# Substitutions in a nanobody against a Roadblock/LAMTOR2 protein

The target is a bacterial Roadblock/LAMTOR2 domain-containing protein: MFQAVLKEIVENTEGGIATLLMDFEGIAVDSYSRNGAEFDISTIGAEFSVVLKSIQRAAEMLEAGPTAEVAIQAEKVTTLIRVVNNAYFVAFSMSPDANMGKARYMLRTKVPLLLKELS

The starting nanobody, numbered sequentially along its chain, is: QVQLVESGGGLVQPGGSLRLSCAASGFTISDAVMTWVRQAPGKGPEWIAVISLSGSTNRTDSTKGRFTISRDNAKNTLYLQMTSLKPEDTALYYCAKRVLKDGGRYYRGPGTQVTVSS

In silico complex, binder last:
């Protein structure tokens, strides 16, 4: 179940707020928000798919290969995006003082569990 | 064995409202990512609203918040509430079940026609 993995990522990262599994067309598959708050990461998730496509174009100009991760570190929210495969990505929003090492560890170890259900 | 049957379309004046229904069989609607898609004459299909596995909804900007997706799990039925309809909303409307393992393929119904004319 996607929900259990998405919840685990948020709840095991201090400062974790929400996770979203989405495709590159902007269609949300599943999400989890801490405390069931009114914050709904899927509402803004379609913008992430547009941003990822633009970043991949730049990566191609650099001959860097496929994009694996994007970090958006802003004043009030940090979002870490991990590409799952060529169809899906996970966005993980957290407080700006969250432990980025733990966040990346959770994505690295838990996103493969989502991939099993997507391939 | 997946079947989707849309209904509720018709002719409506600009500014009007319609509620589309999509009866699902062969699967439990709450176990699937469900979408509404429309296709106007001469254009490609455009997804307009999604309800995710968790029940969260999102929608494309093109409808500017005028359309709301919902589902009734007891009736295994998906809905699209449309308000403030405009001539450019004229299209064939389908509901679709996303096939997650195939990278976004869909089971679709035959659709229901919505025509908005002054």
């Amino acid at each position: 179940m996607f929900q259990a993995v998405l919840k685990e990522i948020v709840e095991n990262t201090e400062g974790g707020i929400a996770t979203l599994l989405m495709d590159f067309e902007g269609i949300a598959v599943d999400s989890y928000s801490r405390n069931g708050a009114e914050f709904d990461i899927s509402t803004i998730g379609a913008e992430f798919s547009v941003v990822l496509k633009s970043i991949q174009r730049a990566a191609e100009m650099l001959e860097a290969g496929p994009t694996a991760e994007v970090a958006i570190q802003a004043e009030k929210v940090t979002t870490l995006i991990r590409v799952v495969n060529n169809a899906y990505f996970v966005a993980f929003s957290m407080s700006p003082d969250a432990n980025m090492g733990k966040a990346r560890y959770m994505l690295r170890t838990k996103v493969p569990l989502l991939l099993k259900e997507l391939s | 064995q997946v079947q989707l049957v849309e209904s509720g379309g018709g002719l409506v004046q600009p500014g009007g409202s319609l509620r589309l229904s999509c009866a699902a069989s062969g699967f439990t609607i709450s176990d699937a990512v469900m979408t509404w898609v429309r296709q106007a004459p001469g254009k490609g299909p455009e997804w307009i609203a999604v309800i995710s596995l968790s029940g969260s909804t999102n929608r494309t900007d093109s409808t500017k918040g005028r359309f709301t997706i919902s589902r009734d799990n007891a009736k295994n039925t998906l809905y699209l509430q449309m308000t403030s309809l405009k001539p450019e909303d004229t299209a064939l409307y389908y509901c679709a079940k996303r096939v997650l393992k195939d990278g976004g393929r869909y089971y679709r119904g035959p659709g229901t026609q919505v025509t908005v004319s002054s």

All structures and binding effects here, however plausible, are computed predictions and have not been measured.

1. Does pairing Leu53Ile with Arg98Met compromise binding relative to the starting design? Yes, predicted binding falls sharply. Ile53 keeps the backbone hydrogen bond to target Val29 and the contact with Phe2, but loses leucine's packing against Val29 and Asp30. Met98 lies against target Asp23 and Tyr88 without arginine's salt bridge and hydrogen bond to them. Either loss could be responsible, and the starting design remains the current lead.

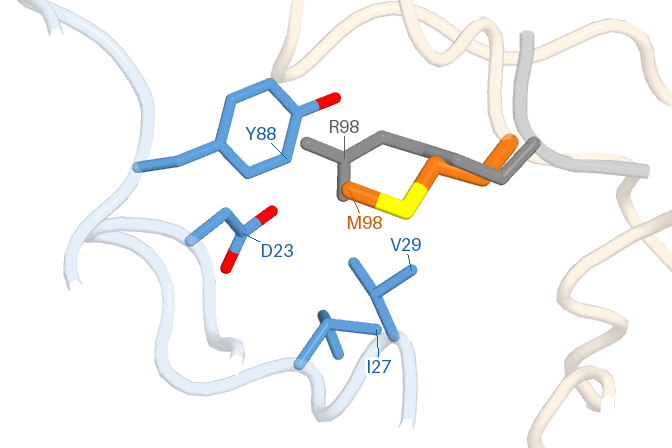
Arg98Met is shown with the old side chain in gray, the new one in orange, and target Asp23, Ile27, Val29 and Tyr88 in blue. In every panel, a dashed line is a polar contact in that particular model; the text goes by what most predictions agree on, which may be fewer bonds.

2. If we swap in Leu100Phe, does the binder hold onto the target any differently? Yes, its predicted hold weakens. The CDR3 phenylalanine keeps leucine's contacts with target Phe2, Val29 and Tyr88 and also reaches Leu118, which binder Lys101 stops touching. The ring may simply be taking over a neighbor's contact, and the leucine stays.

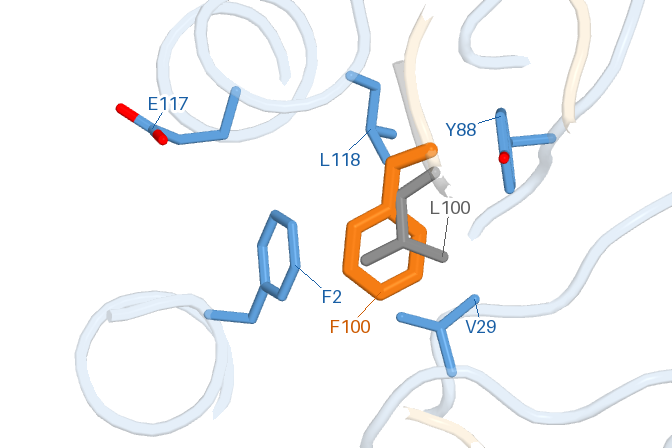
Leu100Phe is shown among target Phe2, Val29, Tyr88, Glu117 and Leu118.

3. What do Val50Ala and Ser52Asn together do to affinity for the target? They are predicted to raise it. In CDR2, Ala50 gives up most of valine's contact with target Ile27. Ser52 rested only on target Ala28, whereas Asn52 extends to Val29 and Asp30, and binder Ser54 gains a hydrogen bond to target Gln3. This step alone cannot divide the credit, and both substitutions enter the current lead.

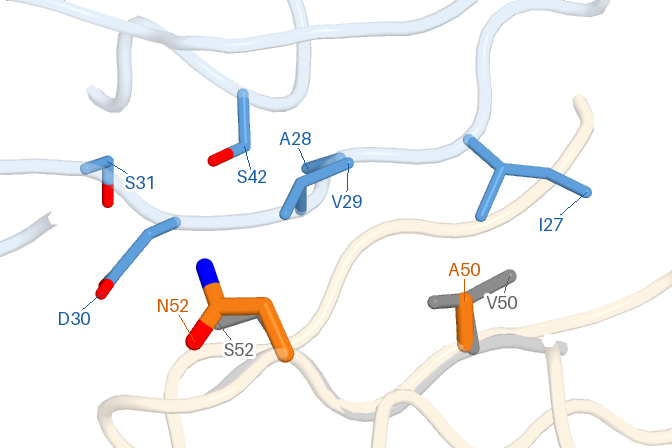
Val50Ala and Ser52Asn appear beside target Ile27, Ala28, Val29 and Asp30.

4. Does Leu100Gln compromise binding relative to the current lead? Yes, the predicted loss is large. Leucine nestles against target Phe2 and Val29, and its backbone hydrogen-bonds to Tyr88. Glutamine loses all of this and only grazes target Glu117. A polar amide is probably a poor partner for this hydrophobic patch.

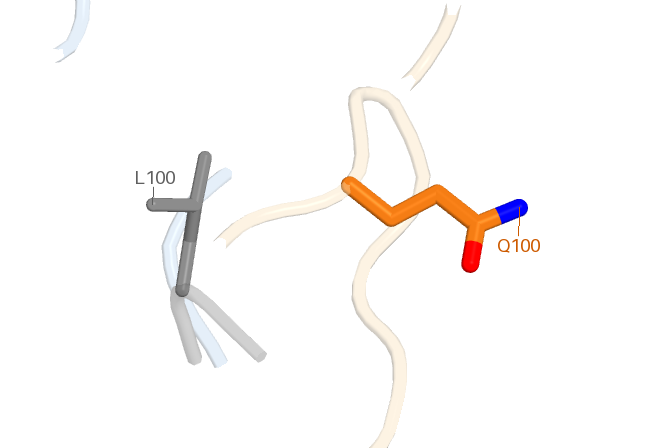
Leu100Gln is shown with the old binder laid onto the new pose.

5. With Leu53Lys swapped in, does the binder hold on any differently? Yes, its predicted hold is far weaker. Leu53 sits against target Phe2 and Asp30 and pairs its backbone with that of Val29, but the lysine variant cannot be placed reliably. A charge near Asp30 apparently does not make up for leucine's nonpolar fit.

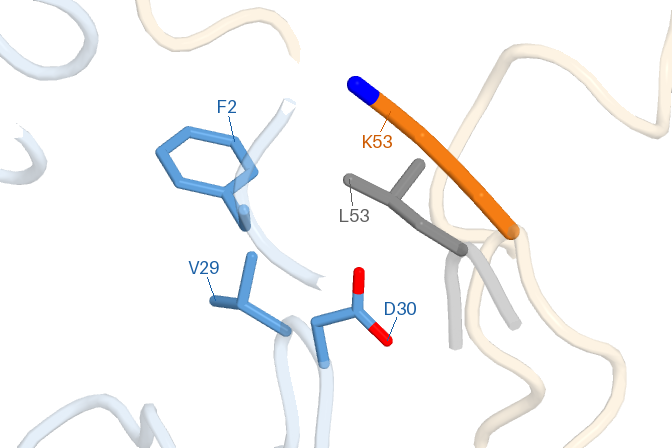
Leu53Lys is laid onto the earlier design's pose beside target Phe2, Val29 and Asp30.

6. What happens to affinity with Arg98His and Lys101Thr? Predicted affinity drops steeply. In the current lead's CDR3, Arg98 forms a salt bridge with target Asp23 and a hydrogen bond with Tyr88, while binder Lys101 leans on target Glu117. The variant has no dependable binding pose. Both replacements are shorter and largely uncharged, so lost reach or charge at either position could be the cause.

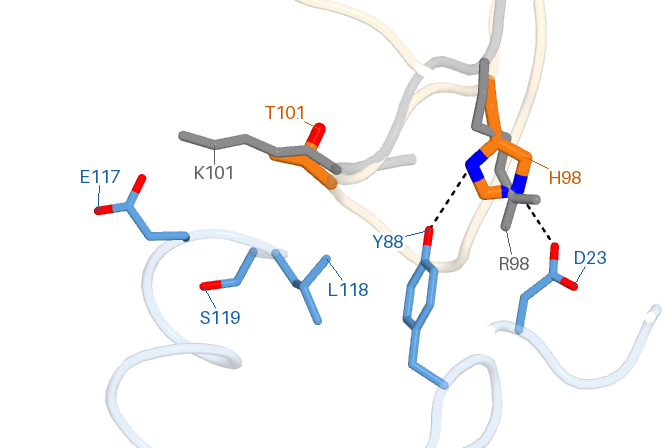
Arg98His and Lys101Thr are drawn with target Asp23, Tyr88, Glu117, Leu118 and Ser119.

7. Does Ser54Arg weaken binding compared with the current lead? No, the two are predicted to bind about equally. Serine hydrogen-bonds to target Gln3 and Asp30. Arginine keeps a bond to Gln3 and replaces those to Asp30 with a salt bridge, while binder Arg98 loses its packing against target Asp23. It looks like an even trade, and Ser54 stays.

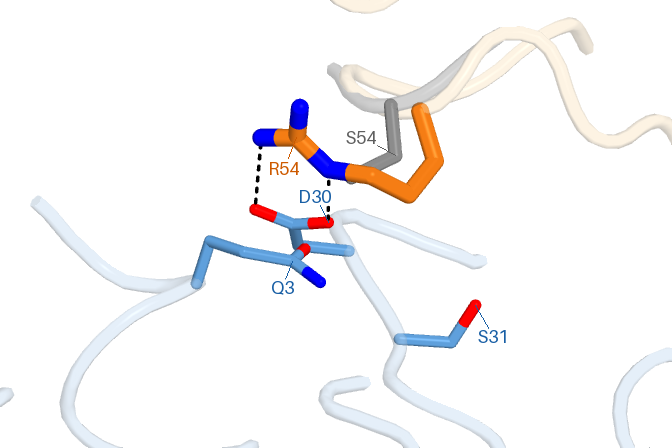
Ser54Arg is shown next to target Gln3, Asp30 and Ser31.

8. If we swap in Arg98Val, does the grip on the target change? Yes, much of the predicted grip is lost. Valine is short and nonpolar, so it can offer neither arginine's salt bridge to target Asp23 nor its hydrogen bond to Tyr88, and no convincing complex emerges. Made alone, this substitution shows that position 98 matters in its own right.

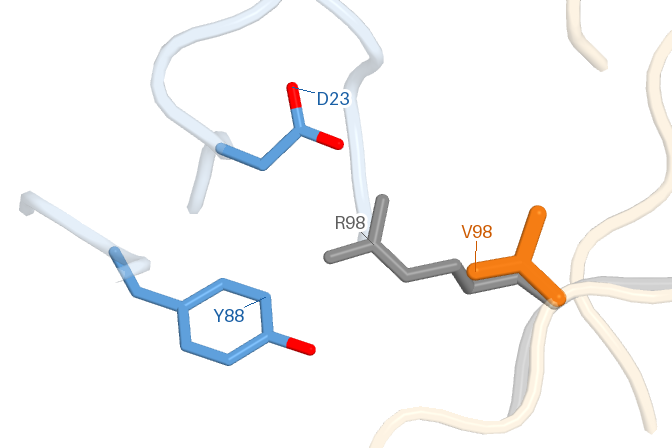
Arg98Val is laid onto the earlier design's pose near target Asp23 and Tyr88.

9. What do Ser56Tyr and Asn58Gln do to affinity? They leave predicted affinity about where it is. Ser56 only brushes target Ser31, whereas Tyr56 lies against Asp40 and Ser42 and hydrogen-bonds to Thr43. Gln58 keeps the bonds to the backbone of target Gly26 and Ala28 but leaves Ser42. Meanwhile binder Thr35 loses target Ile27, and binder Trp47 loses target Glu25 and Gly26. Gains and losses may cancel, and neither substitution is kept.

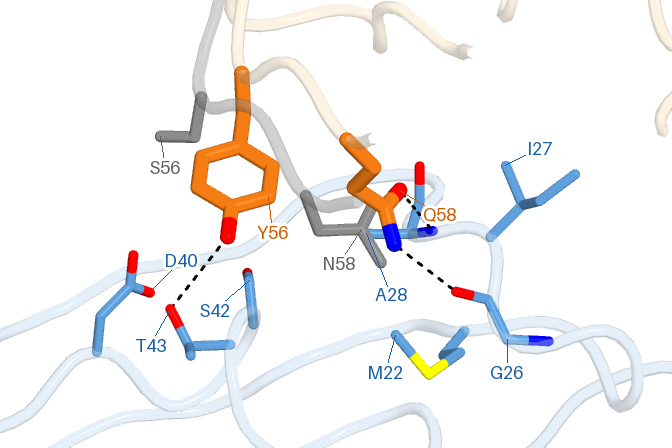
Ser56Tyr and Asn58Gln appear with target Gly26, Ala28, Asp40, Ser42 and Thr43.

10. Does combining Ser54Asp with Tyr106Phe compromise binding? Yes, severely, according to the prediction. The variant's position on the target is uncertain. Ser54 hydrogen-bonds to target Gln3 and Asp30, while binder Tyr106 has no consistent target contact. Repulsion between the new aspartate and target Asp30 is a reasonable suspect, although an indirect effect of Tyr106Phe cannot be excluded.

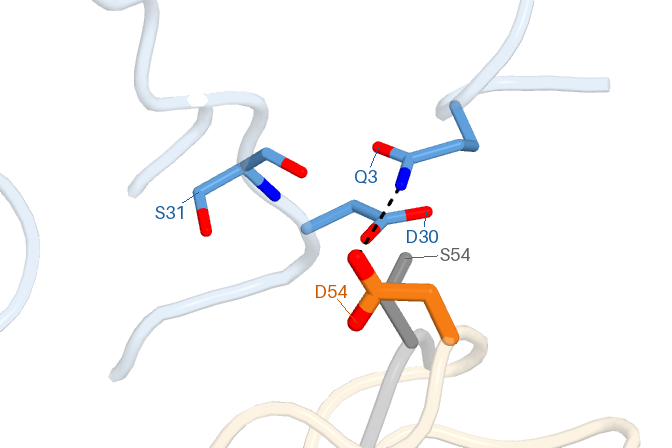
Ser54Asp is drawn beside target Gln3, Asp30 and Ser31.

11. Does the Lys101Arg variant hold onto the target any differently? Not really, as its predicted hold is much the same. Arginine keeps lysine's contact with target Glu117, adds a salt bridge to it and hydrogen-bonds to the backbone of Ser119. Such polar bonds may gain little over the interactions with water that they replace. Lys101 is retained.

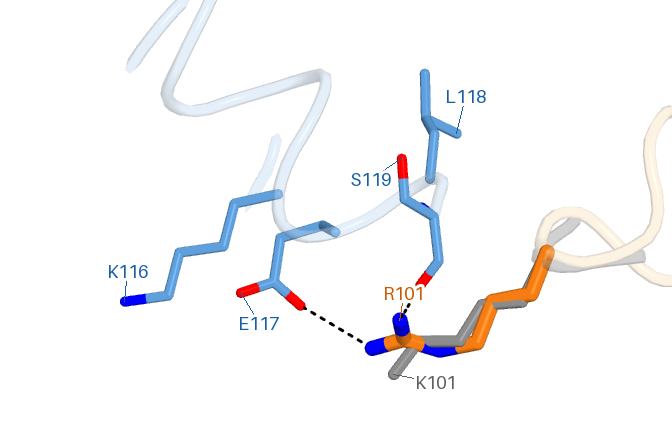
Lys101Arg is shown with target Lys116, Glu117, Leu118 and Ser119.

12. A basic question: what does Asn52Asp do to affinity? It leaves computed affinity essentially alone. Aspartate has nearly the shape of asparagine and covers the same target residues, Ala28, Val29 and Asp30. Its negative charge now sits close to that of Asp30, at no evident cost. The current lead keeps Asn52.

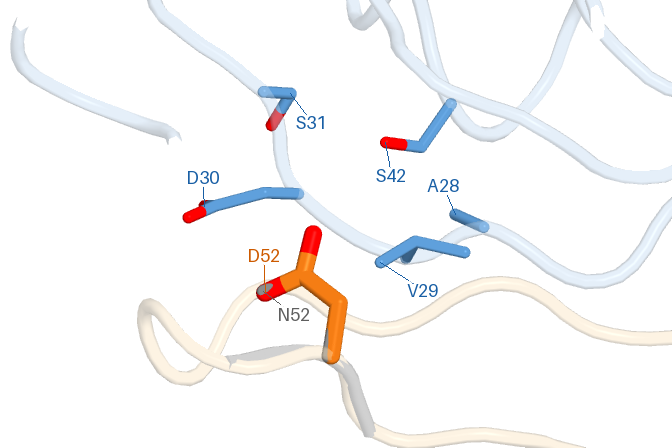
Asn52Asp appears alongside target Ala28, Val29 and Asp30.

13. Does Leu53Val compromise binding relative to the current lead? Yes, predicted binding is far weaker. Valine loses the packing against target Phe2 and Asp30 as well as the backbone hydrogen bond to Val29, which it now scarcely reaches. Binder Asn52 also comes away from target Ala28. Being hydrophobic seems insufficient here, and leucine's length and shape may be what let the backbones pair.

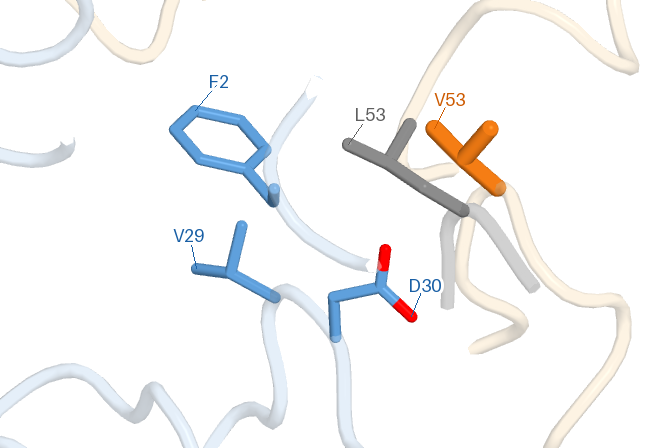
Leu53Val is shown with target Phe2, Val29 and Asp30.

14. If we swap in Val33Phe, does the binder's hold change? Yes, the modelled hold weakens greatly. Val33, in CDR1, rests against target Val29, and with phenylalanine there the binder finds no trustworthy pose. The ring may be too bulky for the space that valine fills.

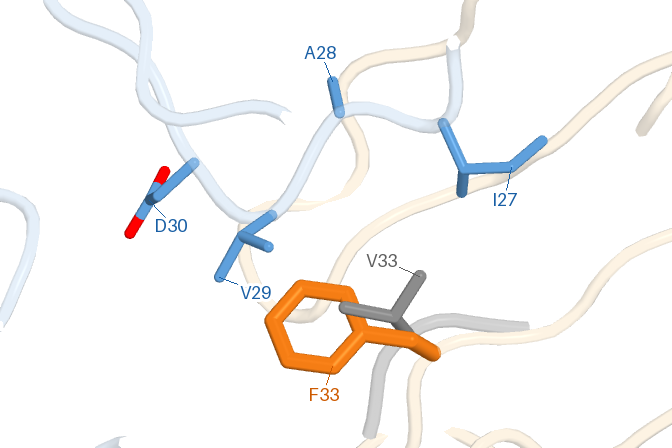
Val33Phe is drawn near target Ile27, Ala28, Val29 and Asp30.

15. What is the effect of Ser56Arg and Lys101Asn on affinity? They reduce predicted affinity. Like serine before it, Arg56 only skims the target around Ser31. Asn101 gives up lysine's packing against target Glu117 for faint contact with Leu118 and Ser119. Binder Asn52 and Leu53 also lose target Ala28 and Asp30, respectively. Little replaces these contacts, though the cost cannot be assigned to either substitution.

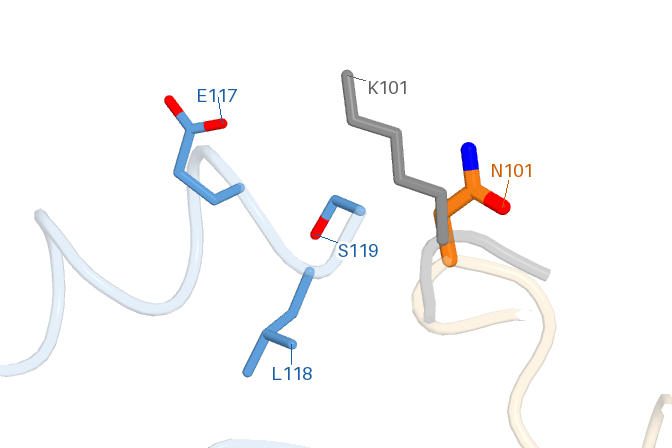
Lys101Asn appears beside target Glu117, Leu118 and Ser119.

16. Do Asn52Met and Gly103Phe compromise binding? No, predicted binding roughly matches the current lead's. Met52 covers the same target residues as asparagine. In CDR3, Gly103 hardly meets target Ala87 and Tyr88, while Phe103 presses against Asp23, Glu25 and Ala87. Perhaps offsetting that, binder Leu53 and Arg98 lose packing against target Asp30 and Asp23, and binder Ser54 loses its bond to target Gln3. Neither substitution is carried forward.

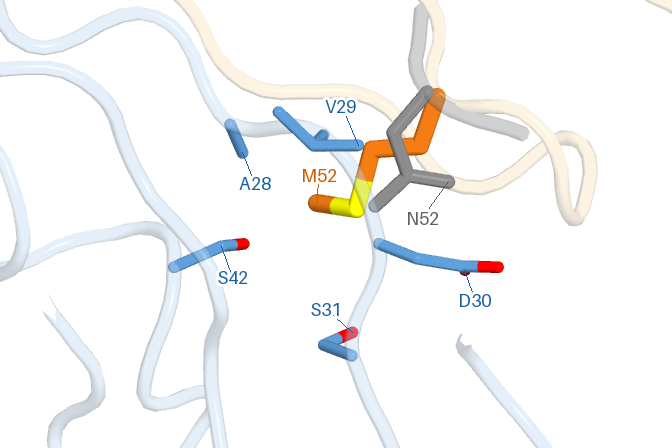
Asn52Met is shown next to target Ala28, Val29 and Asp30.

17. With Val33Ala and Lys101Ile swapped in, does the binder hold on any differently? Yes, it is predicted to hold far less well, and its placement becomes unreliable. Alanine may be too small to maintain valine's contact with target Val29, and isoleucine removes a positive charge beside target Glu117. Either or both could explain the drop.

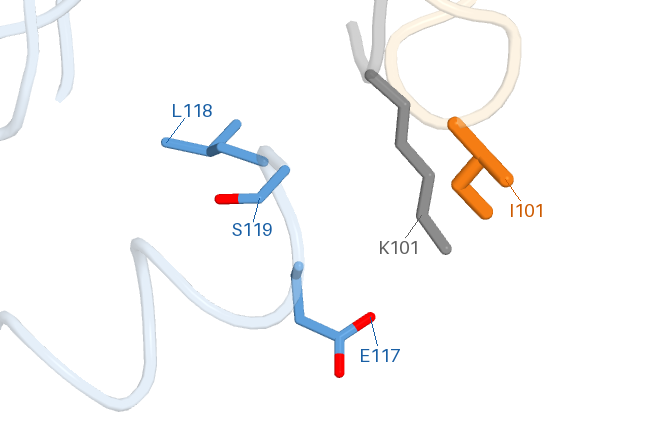
Lys101Ile is laid onto the earlier design's pose by target Glu117, Leu118 and Ser119.

18. What does Asn52Ser, a return to the starting residue, do to affinity? Predicted affinity stays about the same. Serine retains target Ala28 but not Val29 or Asp30, and binder Ser54 and Asn58 lose their respective contacts with target Gln3 and Ser42. This variant differs from the start only by Val50Ala, which suggests that the alanine supplies much of the gain in step 3. Asn52 remains in the current lead.

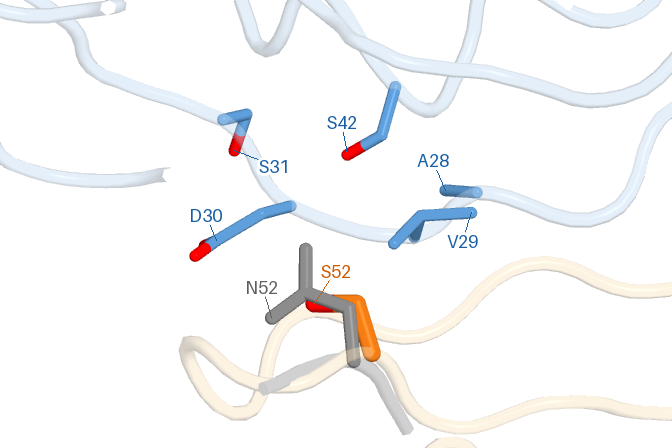
Asn52Ser is drawn with target Ala28, Val29, Asp30 and Ser42.

19. Does Gly103Thr compromise binding relative to the current lead? No, it is a predicted improvement. Threonine settles against target Ala87 and Tyr88, which glycine only grazes. Binder Arg98 also shifts, leaving target Asp23 for a salt bridge with Glu25 and packing against Ile27. The added contact, and perhaps a less flexible loop, may explain the gain. The substitution is kept.

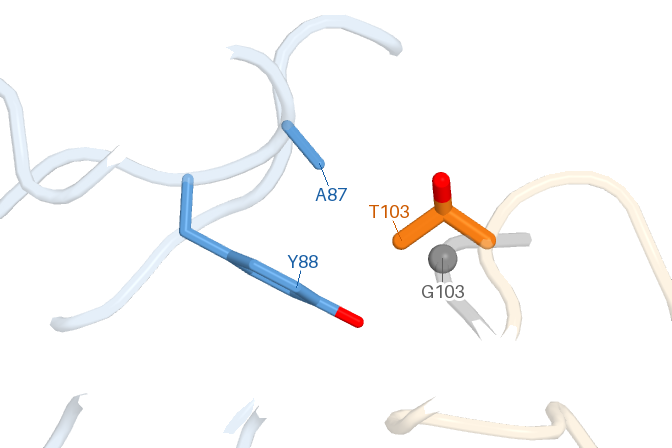
Gly103Thr is shown beside target Ala87 and Tyr88.

The best design overall carries Val50Ala, Ser52Asn and Gly103Thr. It is predicted to bind better than the start, with moderate confidence in its modelled interface.

Its sequence is: QVQLVESGGGLVQPGGSLRLSCAASGFTISDAVMTWVRQAPGKGPEWIAAINLSGSTNRTDSTKGRFTISRDNAKNTLYLQMTSLKPEDTALYYCAKRVLKDTGRYYRGPGTQVTVSS

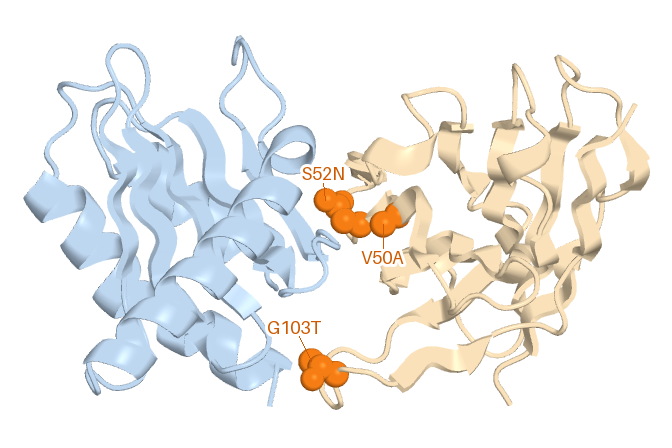
The whole final complex is shown with the target in pale blue, the binder in pale orange and the side chains that differ from the start as orange spheres.

Against this target, the predictions favor a binder that follows the stretch from Glu25 to Asp30 and covers the hydrophobic patch at Phe2 and Val29. Binder Leu53, Leu100 and Val33 provide that cover, and the leucines also make backbone hydrogen bonds to target Val29 and Tyr88, respectively. Size seems to count as much as hydrophobicity: avoid valine or lysine at binder position 53, glutamine or phenylalanine at 100, and phenylalanine at 33. Binder Trp47 and Asn58 add hydrogen bonds to the target's backbone at Glu25 and Gly26.

The predictions also favor long, positive side chains in CDR3, with Arg98 near target Asp23 and Glu25, and lysine or arginine at 101 beside target Glu117. Every variant lacking one of these charges fares worse, although the charge at 101 is only ever removed alongside another substitution. At binder position 54, serine or arginine suits target Gln3 and Asp30, while aspartate is suspect.

Binder position 52 is tolerant, and the extra contacts from aromatic rings at 56 and 103 bring no net gain in the pairs tried. What the predictions reward is modest: probably a small alanine at 50, opposite target Ile27, and a compact threonine at 103 against target Ala87 and Tyr88.